# Mutating a minibinder against a bacterial SpoU rRNA methylase

The starting design is a 68-residue helical minibinder that rests its first and third helices against a bacterial SpoU rRNA methylase family protein. All structures and outcomes here come from prediction rather than measurement.

Target: MFSEKKFLATKETSKYKRLAELLRVIILQLGDDVPRARREFETYAEWMKLPAEETLVGKNQAQMIDLYKTFRTRAGLGFERDVYLEQEPGDREVANEKPIQFAVLVHNLRSAFNVGSIIRSTDCFGLEGVHLSGYSCSPDHVTVKSAARGCQEWIPIKRWEDPFDCINWHKENGYEIIALETGEDIPDINKVTWPEKGLIILGNEELGIAPEIMAATTMKVTIPMAGRKASMNVAGAFAIMAFKIRSSYSA

Starting binder: PSEAEIANRIRLGREGERVVKAIADNKDFLTPEEQEAILSEALRRGKAAGASEATLEYNRQLFEVLTR

Co-folded model of the target and the binder:
Amino acid sequence: MFSEKKFLATKETSKYKRLAELLRVIILQLGDDVPRARREFETYAEWMKLPAEETLVGKNQAQMIDLYKTFRTRAGLGFERDVYLEQEPGDREVANEKPIQFAVLVHNLRSAFNVGSIIRSTDCFGLEGVHLSGYSCSPDHVTVKSAARGCQEWIPIKRWEDPFDCINWHKENGYEIIALETGEDIPDINKVTWPEKGLIILGNEELGIAPEIMAATTMKVTIPMAGRKASMNVAGAFAIMAFKIRSSYSA
Amino acid sequence: PSEAEIANRIRLGREGERVVKAIADNKDFLTPEEQEAILSEALRRGKAAGASEATLEYNRQLFEVLTR
Repeated sequence: MFSEKKFLATKETSKYKRLAELLRVIILQLGDDVPRARREFETYAEWMKLPAEETLVGKNQAQMIDLYKTFRTRAGLGFERDVYLEQEPGDREVANEKPIQFAVLVHNLRSAFNVGSIIRSTDCFGLEGVHLSGYSCSPDHVTVKSAARGCQEWIPIKRWEDPFDCINWHKENGYEIIALETGEDIPDINKVTWPEKGLIILGNEELGIAPEIMAATTMKVTIPMAGRKASMNVAGAFAIMAFKIRSSYSA
Repeated sequence: PSEAEIANRIRLGREGERVVKAIADNKDFLTPEEQEAILSEALRRGKAAGASEATLEYNRQLFEVLTR
């Protein structure tokens, strides 16, 4: 902790940088540092004579995040890719419920936006994680990050050179290998009994699931379409499927 | 079909997919004629080794999608 004289002699940008660093510790509840970070923040805020609306008094986490962004801006710092800065107002510190034993393998998905949307849905519905293979975009891709809205930092993501290593591991561990399919004989998603463990397979937006991977599936489901289109966007279809699976656990 | 035959067909499908990805990753250094020649040879070898027609067609279509 700086002395009053030393702290007040620093540049205004450095003062706000330090305040933002202390807010980060408090917002993220980084263990034993939180009480010290609160005292230090309050001391500096008092020395700087900050207005009451720029102190910690009466603030919830969302209000502290807004203050953090304000102080980052005053420090001359942009919105950097800090995993802690990607948390938006209303986001939880920890998941609302434990993950269910469902994961998704995304093989040869071309759209980085769709990869990011699948990551976000995986977090939203509390699935185990995302597996990537083939041509599918990395979670480091800027469009993936933009669509995932920080969820890429909260869920497990693993890339596989061989999709069959992923599939075989899951089979050996009791997972059903589940594909979305169209067809008259494919069970309606509203009428299936979901297994305890599942690996959902998603494929290329135009070609679907590779034949060898489709041959390795153990369960198929369909989303009934009421309109004229025979299929829907793969990320949207996944979100519907994840919702139905999560809902079966709420009963 | 035996377990060995099934495993071989899976291996051949994956090898074809790897060739398609390699073409796509290097398409700026290959003419369209070179790309097609590499693909055609991979499909021919896969067929001769026992890859299914569905696998060969998927790999050809994947090539078209990725090199478009």

Residues numbered above 100 belong to the target, and the rest to the binder unless stated otherwise. On helix 1, Ile10 and Arg14 lie against Phe164, Arg14 pairs with Asp162, and Glu17 hydrogen-bonds to His107 and Asn108. On helix 3, Tyr58, Gln61, Leu62 and Val65 gather around Leu207 in a target loop.

Each design is compared with the reference, meaning the best design so far.

## Y58W+V65I

Q: What happens when Y58W+V65I enlarges two side chains on helix 3?

A: The result is a predicted loss. Tyr58 hydrogen-bonds to Asn108 and touches Leu207, Ala210 and Pro211, while Val65 meets Arg110 and Leu207. The mutant cannot be placed reliably, so crowding at either position is only a possibility.

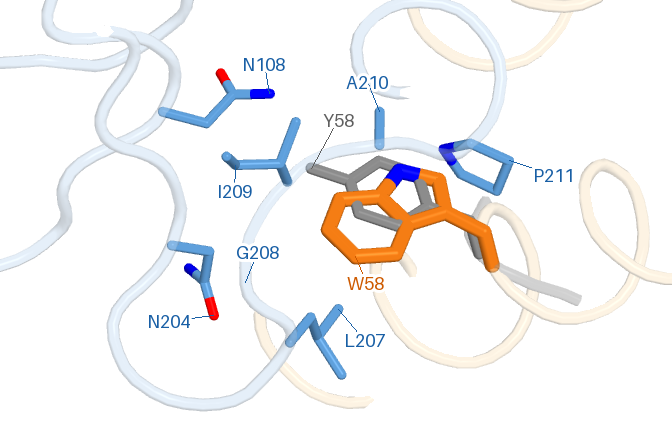
Y58W near target Asn108, Leu207 and Pro211, with the old side chain gray, the new one orange and target residues blue. The close-ups each come from a single predicted structure, whose polar contacts are dashed; only those that persist from model to model count as bonds in the text.

## L62V

Q: How does L62V, which shortens a hydrophobic side chain on helix 3, fare?

A: It underperforms in silico. Leu62 rests against Leu207, and the shorter, beta-branched valine may not reach as well, though no dependable pose confirms this.

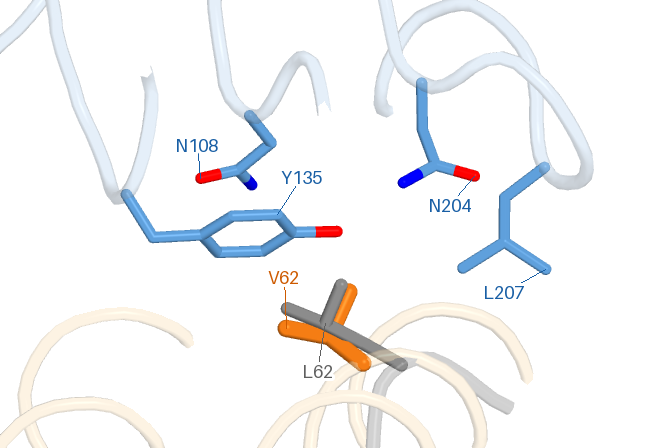
L62V beside target Asn108, Tyr135 and Leu207.

## E17Q

Q: What follows when E17Q replaces an acid on helix 1 with its amide?

A: The design is predicted to bind more weakly, and its placement is uncertain. Glutamine keeps the size but loses the charge and turns an acceptor into a donor, suggesting that the bonds to His107 and Asn108 favor a carboxylate.

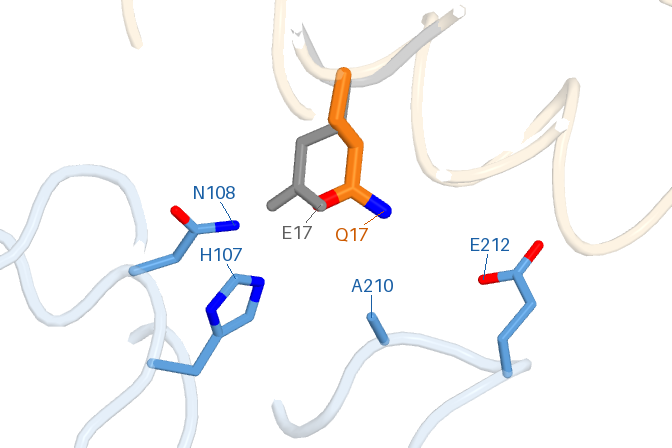
E17Q, laid onto the reference pose, near target His107 and Asn108.

## G13F+Q61K

Q: What does G13F+Q61K do by adding a ring to helix 1 and a charge to helix 3?

A: It brings a predicted gain and becomes the reference. Gly13 only grazes Glu212, whereas Phe13 nestles against Phe164, Ala210, Glu212 and Ile213. Lys61 touches Leu207, as glutamine does. Covering a largely hydrophobic patch is the likelier cause, but neither mutation is tested alone.

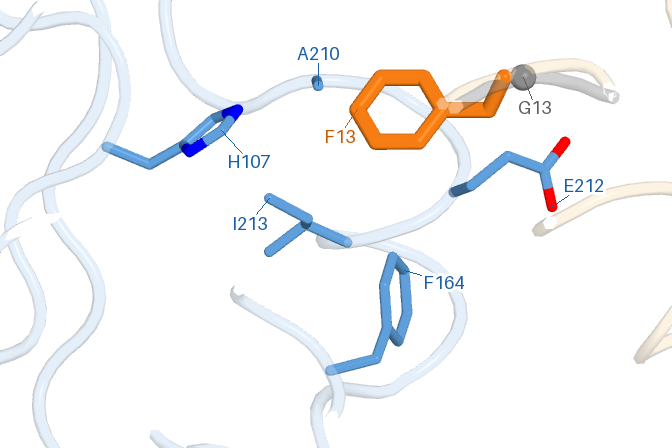
G13F among target Phe164, Ala210, Glu212 and Ile213.

## K21Y

Q: How does the design respond to K21Y, further along helix 1?

A: It is predicted to bind far more tightly and is carried forward. Lys21, which touches Tyr135 in the starting design, has no lasting contact in the reference. Tyr21 hydrogen-bonds to Asn108 and lies against Asn108, Gly134 and Tyr135, so a broad ring with a polar tip seems to suit these loops. Nearby, Arg18 gains a salt bridge to Glu161, and Ala24 reaches Tyr135.

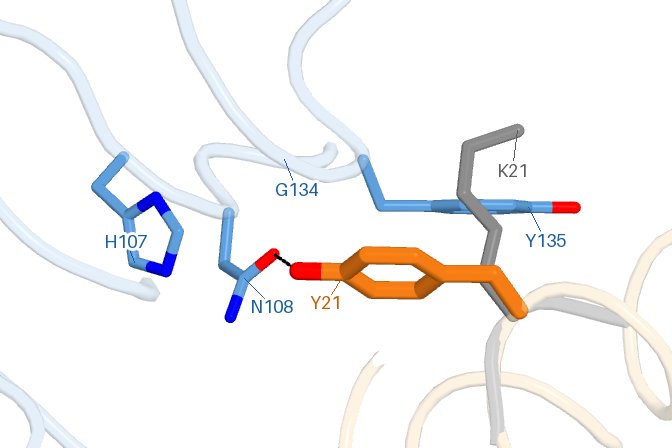
K21Y near target Asn108, Gly134 and Tyr135, with the old binder laid onto the new pose.

## D28Y+L66Y

Q: What comes of placing tyrosines late in helices 1 and 3 with D28Y+L66Y?

A: The predicted effect is negative. Position 28 stays off the interface. Tyr66 keeps leucine's contacts with Arg110 and Tyr135 and adds a hydrogen bond to the Asn108 backbone. However, Arg68 now approaches Arg110, and their repulsion may offset that bond.

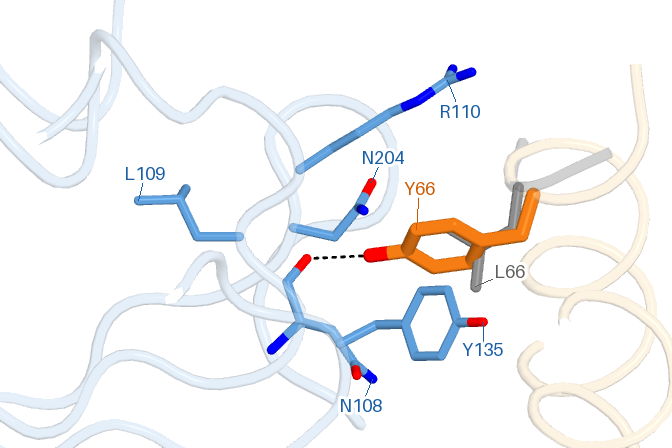
L66Y beside target Asn108, Arg110 and Tyr135.

## E34D+L62Y

Q: How does E34D+L62Y, altering helices 2 and 3, compare?

A: It produces a large predicted loss. Position 34 does not engage the target. Tyr62 retains leucine's contacts with Asn108 and Leu207, reaches Tyr135 and bonds to the Asn108 backbone, while Val65 leaves Glu206. These contacts do not readily explain the loss, although the ring may fit poorly.

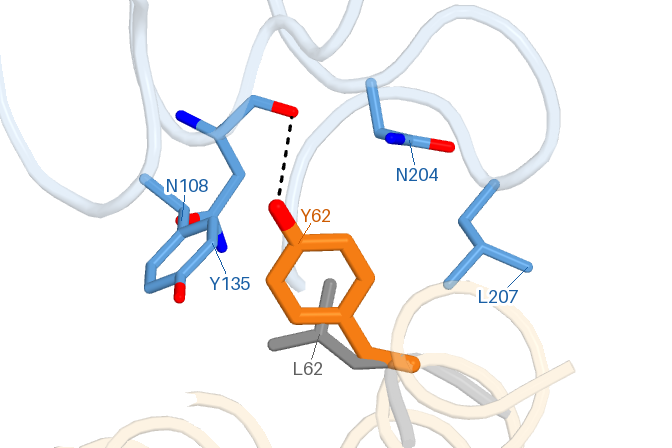
L62Y near target Asn108, Tyr135 and Leu207.

## E17I

Q: What if E17I makes position 17 hydrophobic?

A: The design underperforms severely in silico. No trustworthy pose emerges, but isoleucine's side chain cannot hydrogen-bond to His107 or Asn108, which probably leaves these polar groups without a partner.

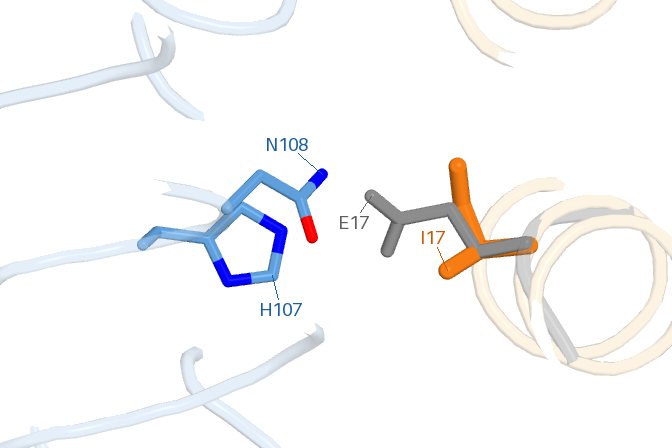
E17I, laid onto the reference pose, beside target His107 and Asn108.

## I10W+Y21H

Q: What is the effect of I10W+Y21H, enlarging one helix 1 residue and shrinking another?

A: Predicted binding is much weaker. Trp10 keeps the Phe164 contact and adds Asn168. His21 still hydrogen-bonds to Asn108 but no longer packs against it, and Arg14 loses its hold on Glu161 and Pro163. Either mutation might shift how the helix sits.

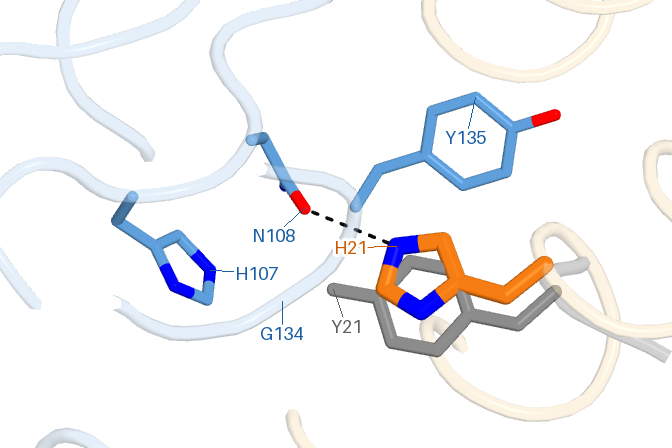
Y21H near target Asn108, Gly134 and Tyr135.

## F29R+N59L

Q: Where does F29R+N59L, adding charge to helix 1 and a hydrophobic residue to helix 3, lead?

A: It outperforms the reference in silico and replaces it. Neither position touches the target consistently, before or after, so contacts offer no explanation. Leucine favors helices more than asparagine does and might steady helix 3, but the two contributions cannot be separated.

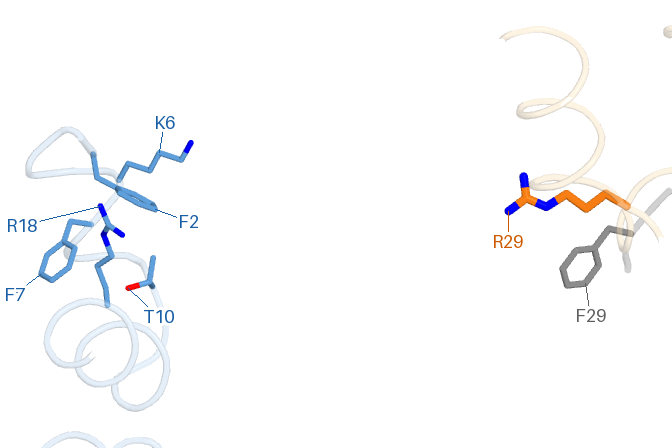
F29R shown with the target's Phe2, Lys6, Phe7, Thr10 and Arg18.

## R18K+K61R

Q: What happens when R18K+K61R exchanges two basic residues?

A: The prediction is essentially unchanged, so the reference stays. Arg18's salt bridge to Glu161 fades to a glancing contact with lysine, while Arg61 still meets Leu207. That bridge may therefore contribute little.

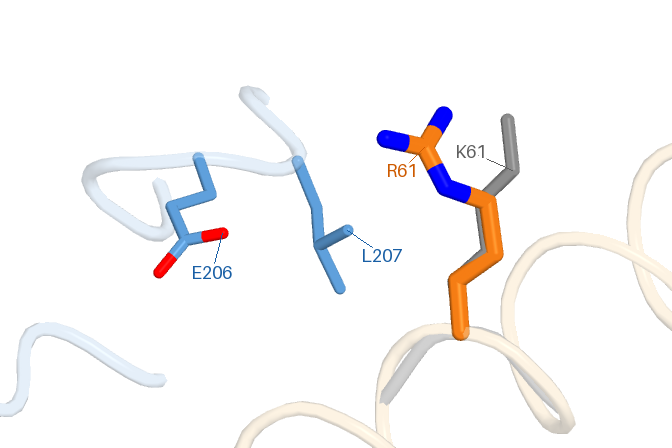
K61R beside target Glu206 and Leu207.

## D25Y+Y58Q

Q: How does D25Y+Y58Q fare, adding a tyrosine to helix 1 and removing one from helix 3?

A: The predicted effect is strongly negative. Tyr25 touches Tyr135 but lacks aspartate's hydrogen bond to it. Gln58 keeps Ala210 and Pro211 but gives up Leu207 and the bond to Asn108. Losing Tyr58's span between target loops is plausibly costly, though position 25 may share the blame.

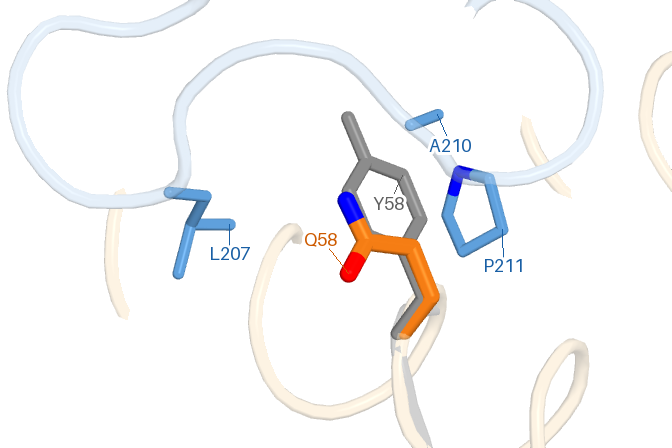
Y58Q near target Leu207, Ala210 and Pro211, with the old binder laid onto the new pose.

## E17H+L62M

Q: What does E17H+L62M, with one change on each contacting helix, do?

A: A large predicted loss follows. His17 still bonds to His107 and Met62 still touches Leu207, but both positions lose Asn108. Arg14 also releases Glu161 and Pro163. A looser grip on Asn108 is a reasonable, though unisolated, explanation.

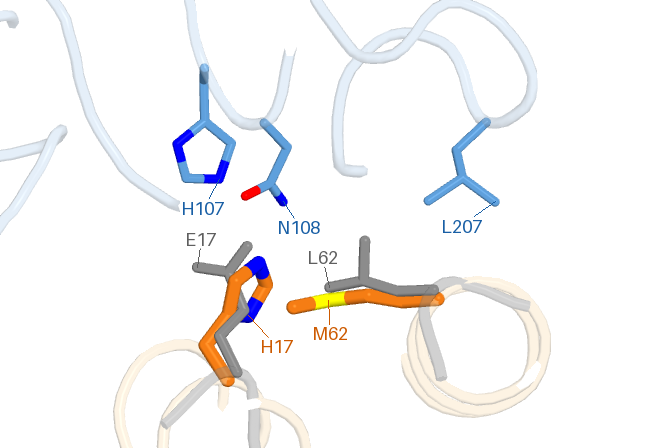
E17H+L62M around target His107, Asn108 and Leu207.

## I10R+L66V

Q: What results when I10R+L66V alters opposite ends of the interface?

A: The design roughly ties in silico and is not kept. Arg10 maintains the Phe164 contact, though near the like-charged Lys171, and Val66 still meets Arg110 and Tyr135. Arg14's bridge to Asp162 and Leu62's contact with Asn108 disappear at little apparent cost.

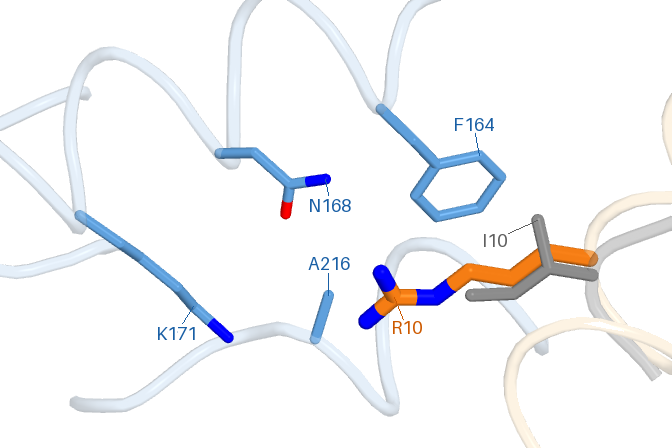
I10R near target Phe164, Asn168 and Lys171.

## R18Q+Y21I

Q: How does R18Q+Y21I, removing a charge and a ring from helix 1, turn out?

A: It is predicted to bind more weakly. Gln18 cannot form the salt bridge to Glu161. Ile21 keeps Gly134 and Tyr135 but loses Asn108, while Asp25 lets go of Tyr135 and Arg14 loses its Glu161 bridge. Both mutations may contribute.

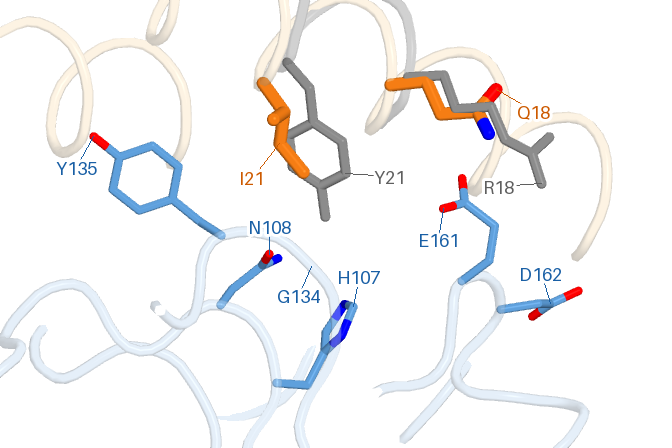
R18Q+Y21I with target Asn108, Gly134, Tyr135 and Glu161.

## Y21V+L66Y

Q: What if Y21V+L66Y moves a tyrosine from helix 1 to helix 3?

A: This design underperforms in silico. Val21 touches only Tyr135, giving up Asn108 and Gly134, and Tyr66 meets Arg110 and Tyr135 just as leucine does. A ring at position 66 apparently cannot stand in for one at 21.

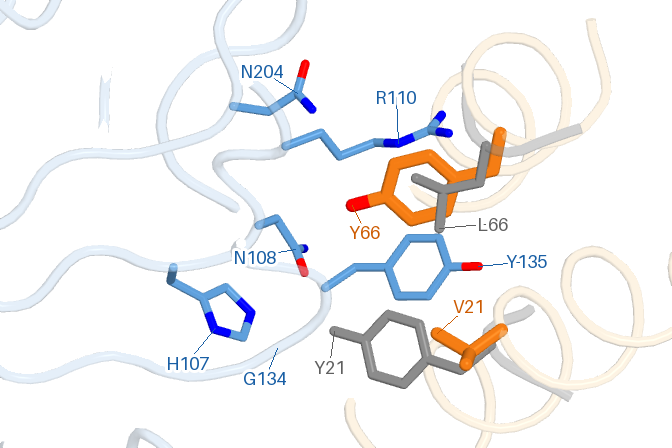
Y21V+L66Y with target Asn108, Arg110, Gly134 and Tyr135.

## The final design: G13F+K21Y+F29R+N59L+Q61K

The best design is the reference established by F29R+N59L. Its interface is confidently modelled, and it far outperforms the start in silico.

Final binder: PSEAEIANRIRLFREGERVVYAIADNKDRLTPEEQEAILSEALRRGKAAGASEATLEYLRKLFEVLTR

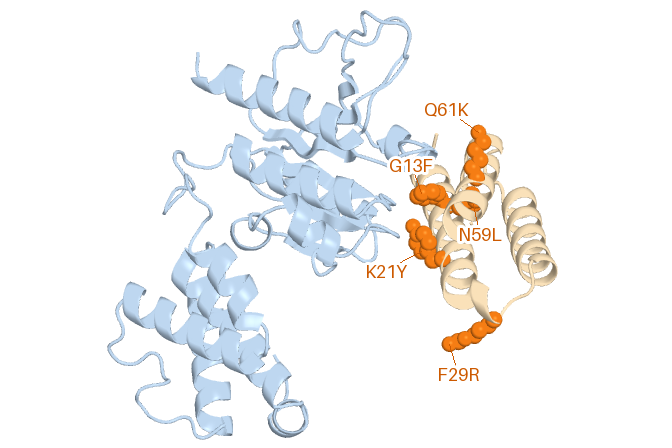
The final complex, with the target pale blue, the binder pale orange and side chains that differ from the start as orange spheres.

## What this target wants

On helix 1, the predictions most clearly favor glutamate at 17, facing His107 and Asn108, and tyrosine at 21, reaching Asn108 and Tyr135. Paired mutations also support phenylalanine at 13 over the patch around Phe164 and Ile213. Designs that lose Arg14's bridge to Glu161 consistently fare worse.

On helix 3, the predictions favor leucine at 62 against Leu207 and, less directly, tyrosine at 58 linking Leu207 to Asn108. Positions 10, 18, 61 and 66 appear to tolerate some substitution.

The predictions argue against removing the carboxylate at 17, shrinking Tyr21, resizing positions 58 or 62, and perhaps drawing Arg68 toward the target's Arg110. Extra hydrogen bonds from tyrosines at 62 or 66 are not enough to yield a predicted gain in the combinations tried.